# Tuning a minibinder against a molybdopterin-binding domain protein

An arginine stands on one of the target's loops, right beside a tryptophan, with other charged loops and a largely hydrophobic helix completing the site. The target is an oxidoreductase molybdopterin-binding domain-containing protein from Pseudomonadota, possibly a single domain of it, and the binder has 84 residues in three helices. All structures and binding effects here are computed and would need experiments to confirm them.

Target sequence: MSLALSRRLAALSLAVAALSAMAAPPSETLQVAGAVRAPLALGVADLRSFPPEQIASVTLPRRVDGREAASTVRGVRLSAVLERAGIAATGHHDWKSLVVLASATDGYRVSFSWPELVNTPVGAGVLVVFERDGQPLDDGEGAIALVSAQDLRTGPRHVRWLDRIELRQP

Starting binder: SFPGISEELAEEIMDALEEIIRFAPRLLRLIRRGVPGAREVFDRLARIARRANGVLLGEEDPDDNEEMAEELIRMIRRTIRRNA

Predicted starting complex, target first:
Amino acid sequence: MSLALSRRLAALSLAVAALSAMAAPPSETLQVAGAVRAPLALGVADLRSFPPEQIASVTLPRRVDGREAASTVRGVRLSAVLERAGIAATGHHDWKSLVVLASATDGYRVSFSWPELVNTPVGAGVLVVFERDGQPLDDGEGAIALVSAQDLRTGPRHVRWLDRIELRQP
Amino acid sequence: SFPGISEELAEEIMDALEEIIRFAPRLLRLIRRGVPGAREVFDRLARIARRANGVLLGEEDPDDNEEMAEELIRMIRRTIRRNA
């Protein structure tokens, strides 16, 4: 990397830090909405209070300062969060076409199908995360995040600053 | 070097970040005037900027960086266009 490019990156990083300092802190509340019977607004304490059998821990790689290390996250299975809200689908087979959108405060969005969450091994590793290595999540990840631990590449469906989970009938 | 992305794509991210930085004073003025929605747009761009900068600094999985970078650039430009 050239010296000029290195200096440009350093200047931009400082400016981005200044923007971040002026931004409102990330929401500490996850909205659960859409085709649900009872919309929810869940904070970290609410997530921590889920039954232990609905909370899981998974170990995933995390990059810190350019180095990859193992890190353990703890969270509520996404299926359990949606089941708490209740599925509002009315037809006998409607569950098979339901889509779940998870979105961050920065507009980053990922999707799951409801069958993926409840009828494949992938679903066991899709967690609404409130804890990493025994600590609250840091500012770079938000108060609440989402991981999909069984994905071939876990980065694309790692949602930082998770803000909203929306159940949709396409 | 920039993990998982070309130097050309990294420079596109840098260009997009500079667009946010140039746009930020306008948004700050609108926030001070109490214009509805201006705070939400500023906060969104600041968070996109943080994620985009993370790609440049190697804080993301390099296997994901090309796809992520392209999406972040589109998000920045769309957001600025809709609120210019």

Every mutation is made in the binder, on the best design so far.

## 1. Glu60Tyr

Glu60, in the loop between binder helices 2 and 3, forms a salt bridge with target Arg160. My read on Glu60Tyr is a probable gain in affinity. The tyrosine lies against Arg160, and an aromatic face may suit that flat, charged group better than an exposed salt bridge does. Tyr60 is carried forward.

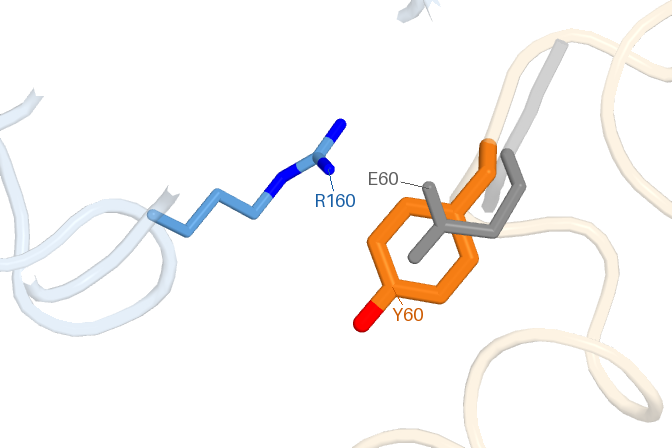
Glu60Tyr beside target Arg160, with the old side chain in gray, the new one in orange and the target in blue. Dashes in these pictures mark polar contacts in a single prediction; only those that persist from model to model count as bonds in the text.

## 2. Phe42Met and Tyr60Trp

Phe42, on helix 2, rests on target Leu19, Met22 and Ala23, while Tyr60 meets target Arg160. There is reason to expect that this pair weakens binding. Trp60 still covers Arg160, but Met42 only grazes Leu19. Lost hydrophobic contact is a plausible cause, though neither mutation is tested alone. Both are dropped.

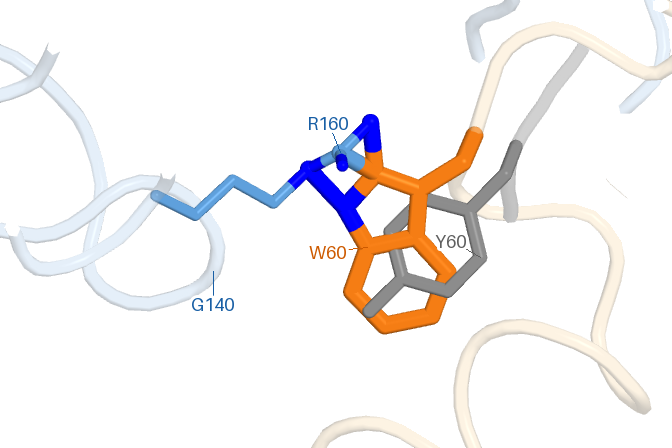
Tyr60Trp with target Gly140 and Arg160.

## 3. Arg39Tyr and Asp64Tyr

Arg39, on helix 2, hydrogen-bonds to the backbone of target Met22. Loop residue Asp64 pairs with target Arg153 and touches Gly155 and Pro156. Versus the best design so far, this variant is probably the weaker binder. Tyr39 shifts to the backbone of target Ala24, and Tyr64 trades the salt bridge for a hydrogen bond to Arg153. The rings may fit poorly, but the contacts do not settle it. Neither stays.

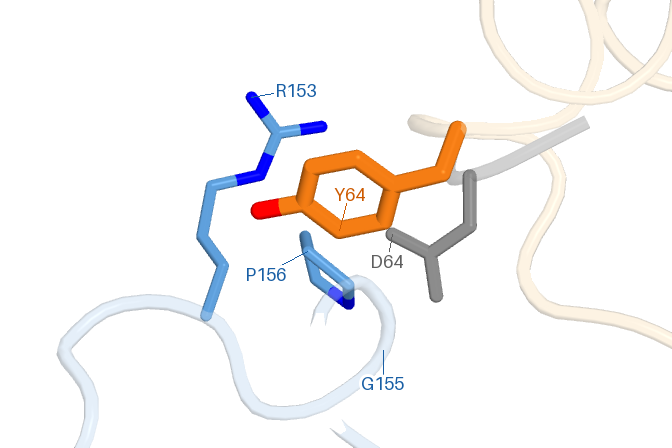
Asp64Tyr with target Arg153, Gly155 and Pro156.

## 4. Arg50Gln

Arg50, on helix 2, only brushes target Val16 and Ser20. Were the binder to take on Arg50Gln, the expected result would be no real change in binding. Glutamine reaches target Trp161, apparently swapping one marginal contact for another. Arg50 remains.

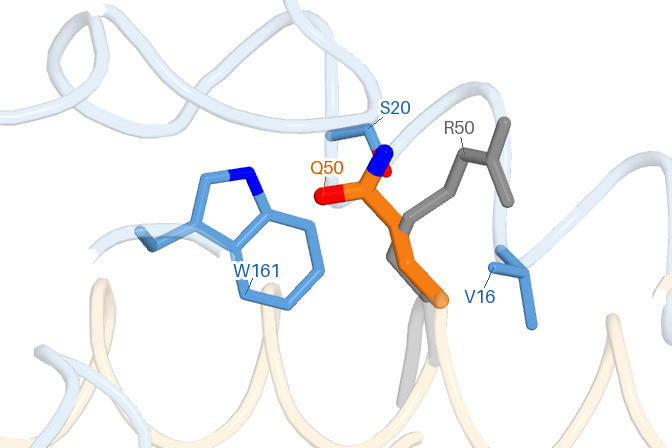
Arg50Gln with target Val16, Ser20 and Trp161.

## 5. Arg47Asn and Asn53Thr

Both sit on helix 2. Arg47 hydrogen-bonds to the backbone of target Ala24 and lies along Pro26, Thr105 and Asp106. Asn53 hydrogen-bonds to target Ser13 and touches Val16. When the two mutations are introduced, the complex is predicted to be weaker. Asn47 touches only Asp106 and Thr53 only Ser13, with both hydrogen bonds gone, so either loss could be responsible. The pair is set aside.

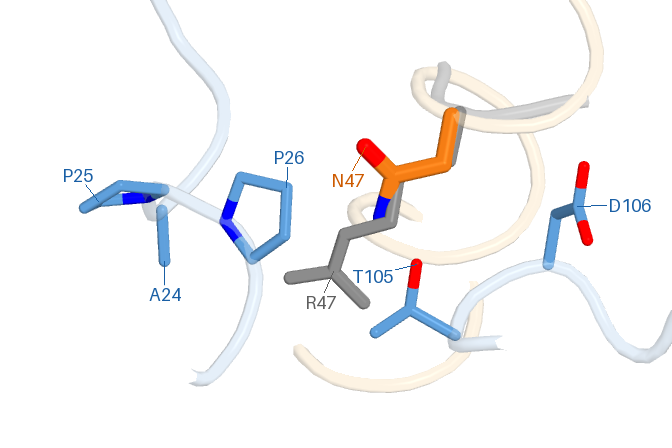
Arg47Asn with target Ala24, Pro25, Pro26, Thr105 and Asp106.

## 6. Tyr60Glu and Met75Arg

Tyr60 leans on target Arg160, and Met75, on helix 3, covers target Asp106, Gly107 and Tyr108. Here I read a probable loss in affinity. Glu60 regains its salt bridge, while Arg75 hydrogen-bonds to the Asp106 backbone but leaves Tyr108. Undoing step 1 could be explanation enough, so the effect of Arg75 is unclear. Neither is kept.

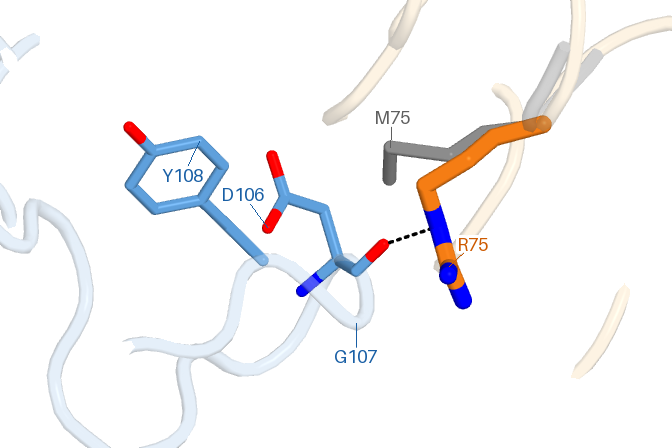
Met75Arg with target Asp106, Gly107 and Tyr108.

## 7. Arg39Met and Asp64Thr

Arg39 holds the backbone of target Met22, and Asp64 bridges to target Arg153 beside Gly155 and Pro156. There is reason to expect binding that is neither stronger nor weaker. Met39 has no stable contact and Thr64 touches only Gly155, which suggests that the original polar links are dispensable. The best design so far stands.

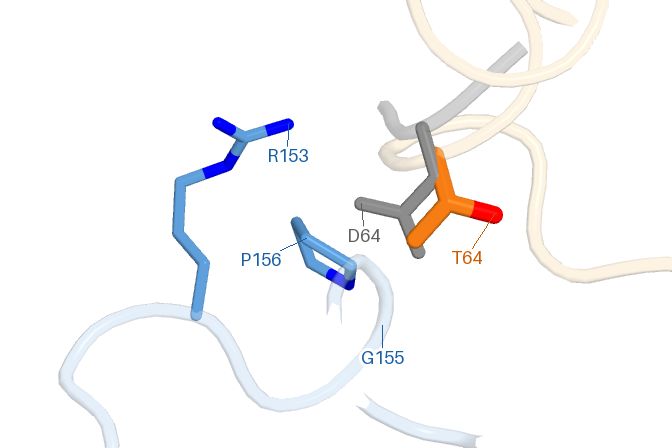
Asp64Thr with target Arg153, Gly155 and Pro156.

## 8. Asn53His

Asn53 hydrogen-bonds to Ser13 and touches Val16 on the target helix. Against the best design so far, the Asn53His variant is probably an equally good binder. Histidine preserves both interactions, so it likely does the same job. Asn53 stays.

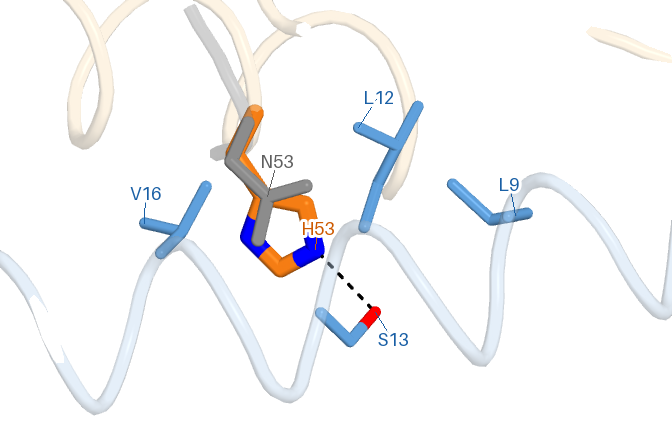
Asn53His with target Leu9, Leu12, Ser13 and Val16.

## 9. Phe2Arg

Phe2, in the binder's opening loop, touches target Met1. Were the binder to adopt Phe2Arg, predicted binding would be about the same. Arginine finds no lasting partner, suggesting that this contact between chain ends matters little. The mutation is not retained.

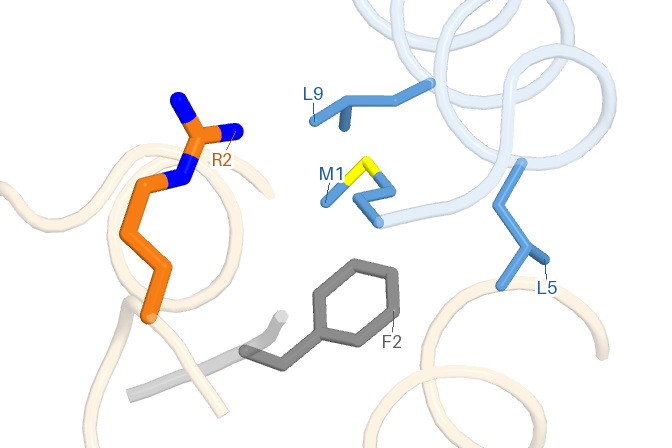
Phe2Arg with target Met1, Leu5 and Leu9.

## 10. Pro62Asp

Pro62, in the loop before helix 3, rests against target Arg63. With Pro62Asp introduced, the modelled complex is tighter. Asp62 forms a salt bridge with target Arg160 and touches Gly155. Binder Asp63 gains hydrogen bonds to the backbone of target Thr154 and Gly155, although binder Asp64 loses its salt bridge. Arg160 now has both an aromatic and an acidic partner, and removing proline may let the loop settle closer. Asp62 is carried forward.

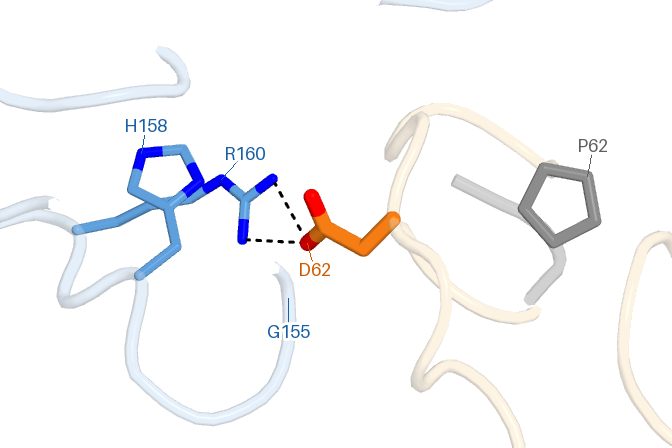
Pro62Asp with target Gly155, His158 and Arg160, the old binder laid onto the new pose.

## 11. Arg39Ala and Arg50Trp

Arg39 bonds to the backbone of target Met22, while Arg50 skims target Val16, Ser20, Asp139 and Gly140. My read on this pair is a probable large loss in affinity. Ala39 loses steady contact, and Trp50 presses on Val16 and Ser20. Since step 7 tolerates losing the Arg39 bond, I suspect the bulky tryptophan, but it is not isolated. Both are discarded.

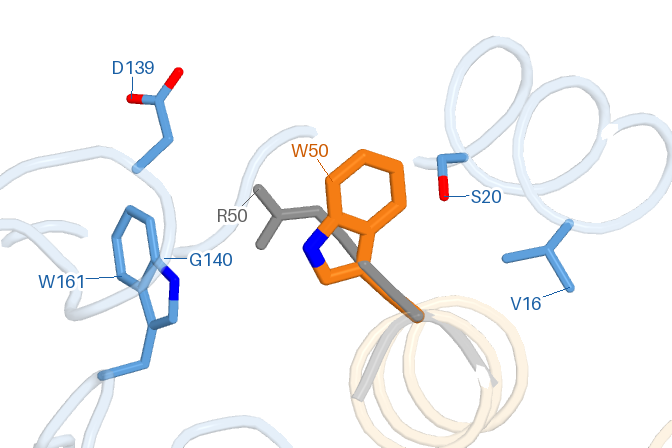
Arg50Trp with target Val16, Ser20, Asp139, Gly140 and Trp161.

## 12. Phe42Leu and Met75Glu

Phe42 sits on target Leu19, Met22 and Ala23, and Met75 on target Asp106, Gly107 and Tyr108. There is reason to expect much weaker binding from these mutations. Leu42 hardly reaches Leu19 and Met22, and Glu75 makes no stable contact, perhaps repelled by Asp106. Two packing sites suffer at once, and their shares cannot be separated. Neither goes forward.

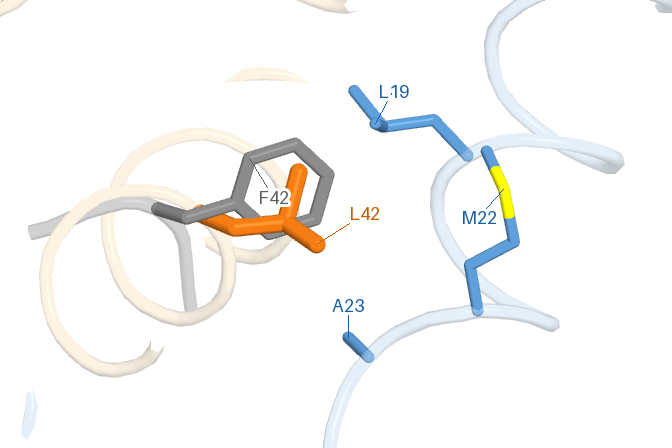
Phe42Leu with target Leu19, Met22 and Ala23.

## 13. Phe2Lys and Glu71Leu

Phe2 touches target Met1, and Glu71, on helix 3, lies against target Tyr108. Versus the best design so far, this variant is probably the stronger binder. Lys2 has no steady partner, while Leu71 offers Tyr108 a hydrophobic surface. Elsewhere, binder Arg51 gains a hydrogen bond to the backbone of target Arg160, and binder Asp61 pairs with target Arg62. Given step 9, leucine is the likelier contributor, though that remains an inference. Both are carried forward.

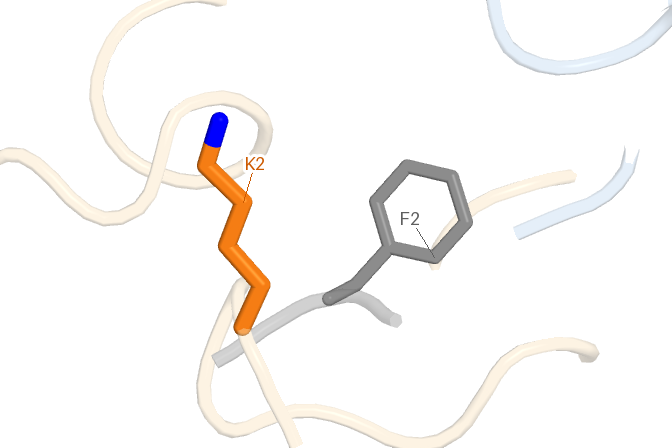
Phe2Lys, the old binder laid onto the new pose, with no target residue close enough to draw.

## 14. Asp62Thr

Binder Asp62 now touches target Gly155, hydrogen-bonds to His158 and pairs with Arg160. Were the binder to take on Asp62Thr, the predicted result would be a large loss of binding. Threonine scarcely reaches Arg160 and loses the other contacts. Together with step 10, this suggests that the carboxylate matters, beyond simply removing proline. Asp62 stays.

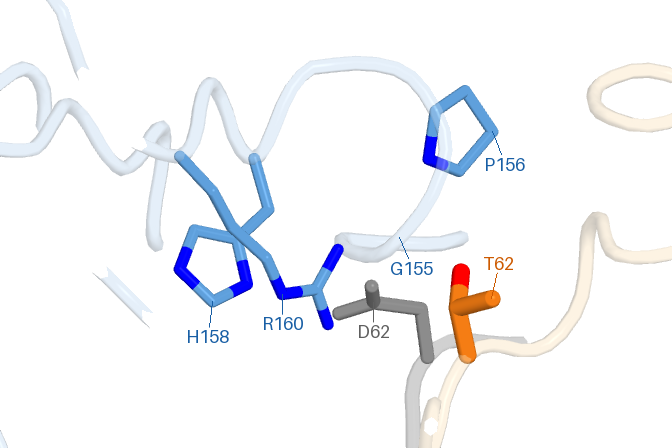
Asp62Thr with target Gly155, Pro156, His158 and Arg160.

## 15. Arg39Ala and Tyr60Arg

Arg39 reaches the backbone of target Met22, and Tyr60 lies on target Gly140 and Arg160. When these mutations are introduced, the complex is predicted to be far weaker. Ala39 makes no steady contact, Arg60 puts positive charge beside Arg160, and binder Asp62 loses target His158. Repulsion is plausible, but Arg39Ala also appears in the large drop at step 11 and may contribute. Both are dropped.

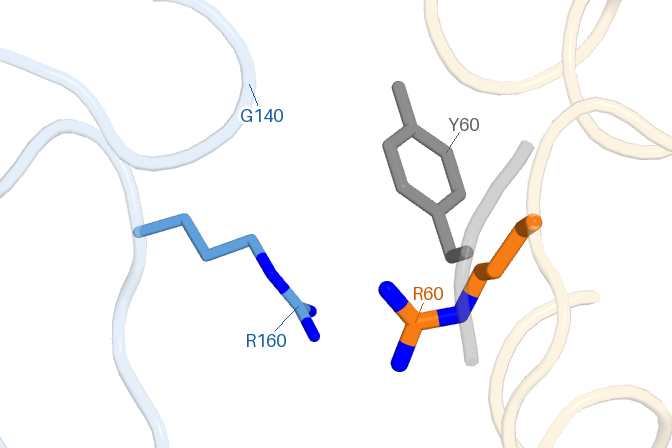
Tyr60Arg with target Gly140 and Arg160.

## What this target wants

The best design overall, from step 13, carries Phe2Lys, Glu60Tyr, Pro62Asp and Glu71Leu. Its interface is modelled with confidence, and it is predicted to bind far better than the start.

Final binder: SKPGISEELAEEIMDALEEIIRFAPRLLRLIRRGVPGAREVFDRLARIARRANGVLLGEYDDDDNEEMAELLIRMIRRTIRRNA

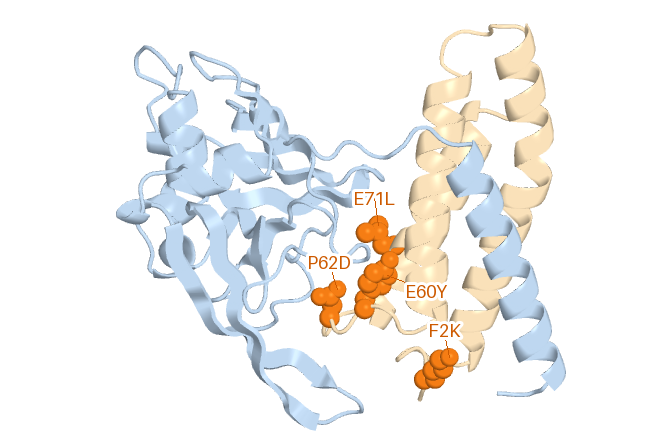
The final complex, with the target in pale blue, the binder in pale orange and side chains that differ from the start as orange spheres.

The predictions most clearly favor surrounding target Arg160 with a tyrosine at binder position 60 and an aspartate at 62, which also reaches target His158. They lean toward hydrophobic residues elsewhere, on evidence from paired mutations: Phe42 on target Leu19, Met22 and Ala23, Leu71 on target Tyr108, and Met75 on target Gly107. They also support keeping the long Arg47 and a hydrogen-bonding Asn or His at 53. Binder Met14, Leu56 and Leu57 line the target helix, and Asp15 and Glu18 pair with target Arg8, but these go untested.

Binder position 2 looks permissive, and 39 and 64 tolerate some changes. The predictions argue against losing the acid at 62 and, less certainly, against positive charge at 60, smaller residues at 42 or 47, charge at 75, tryptophan at 50 and alanine at 39.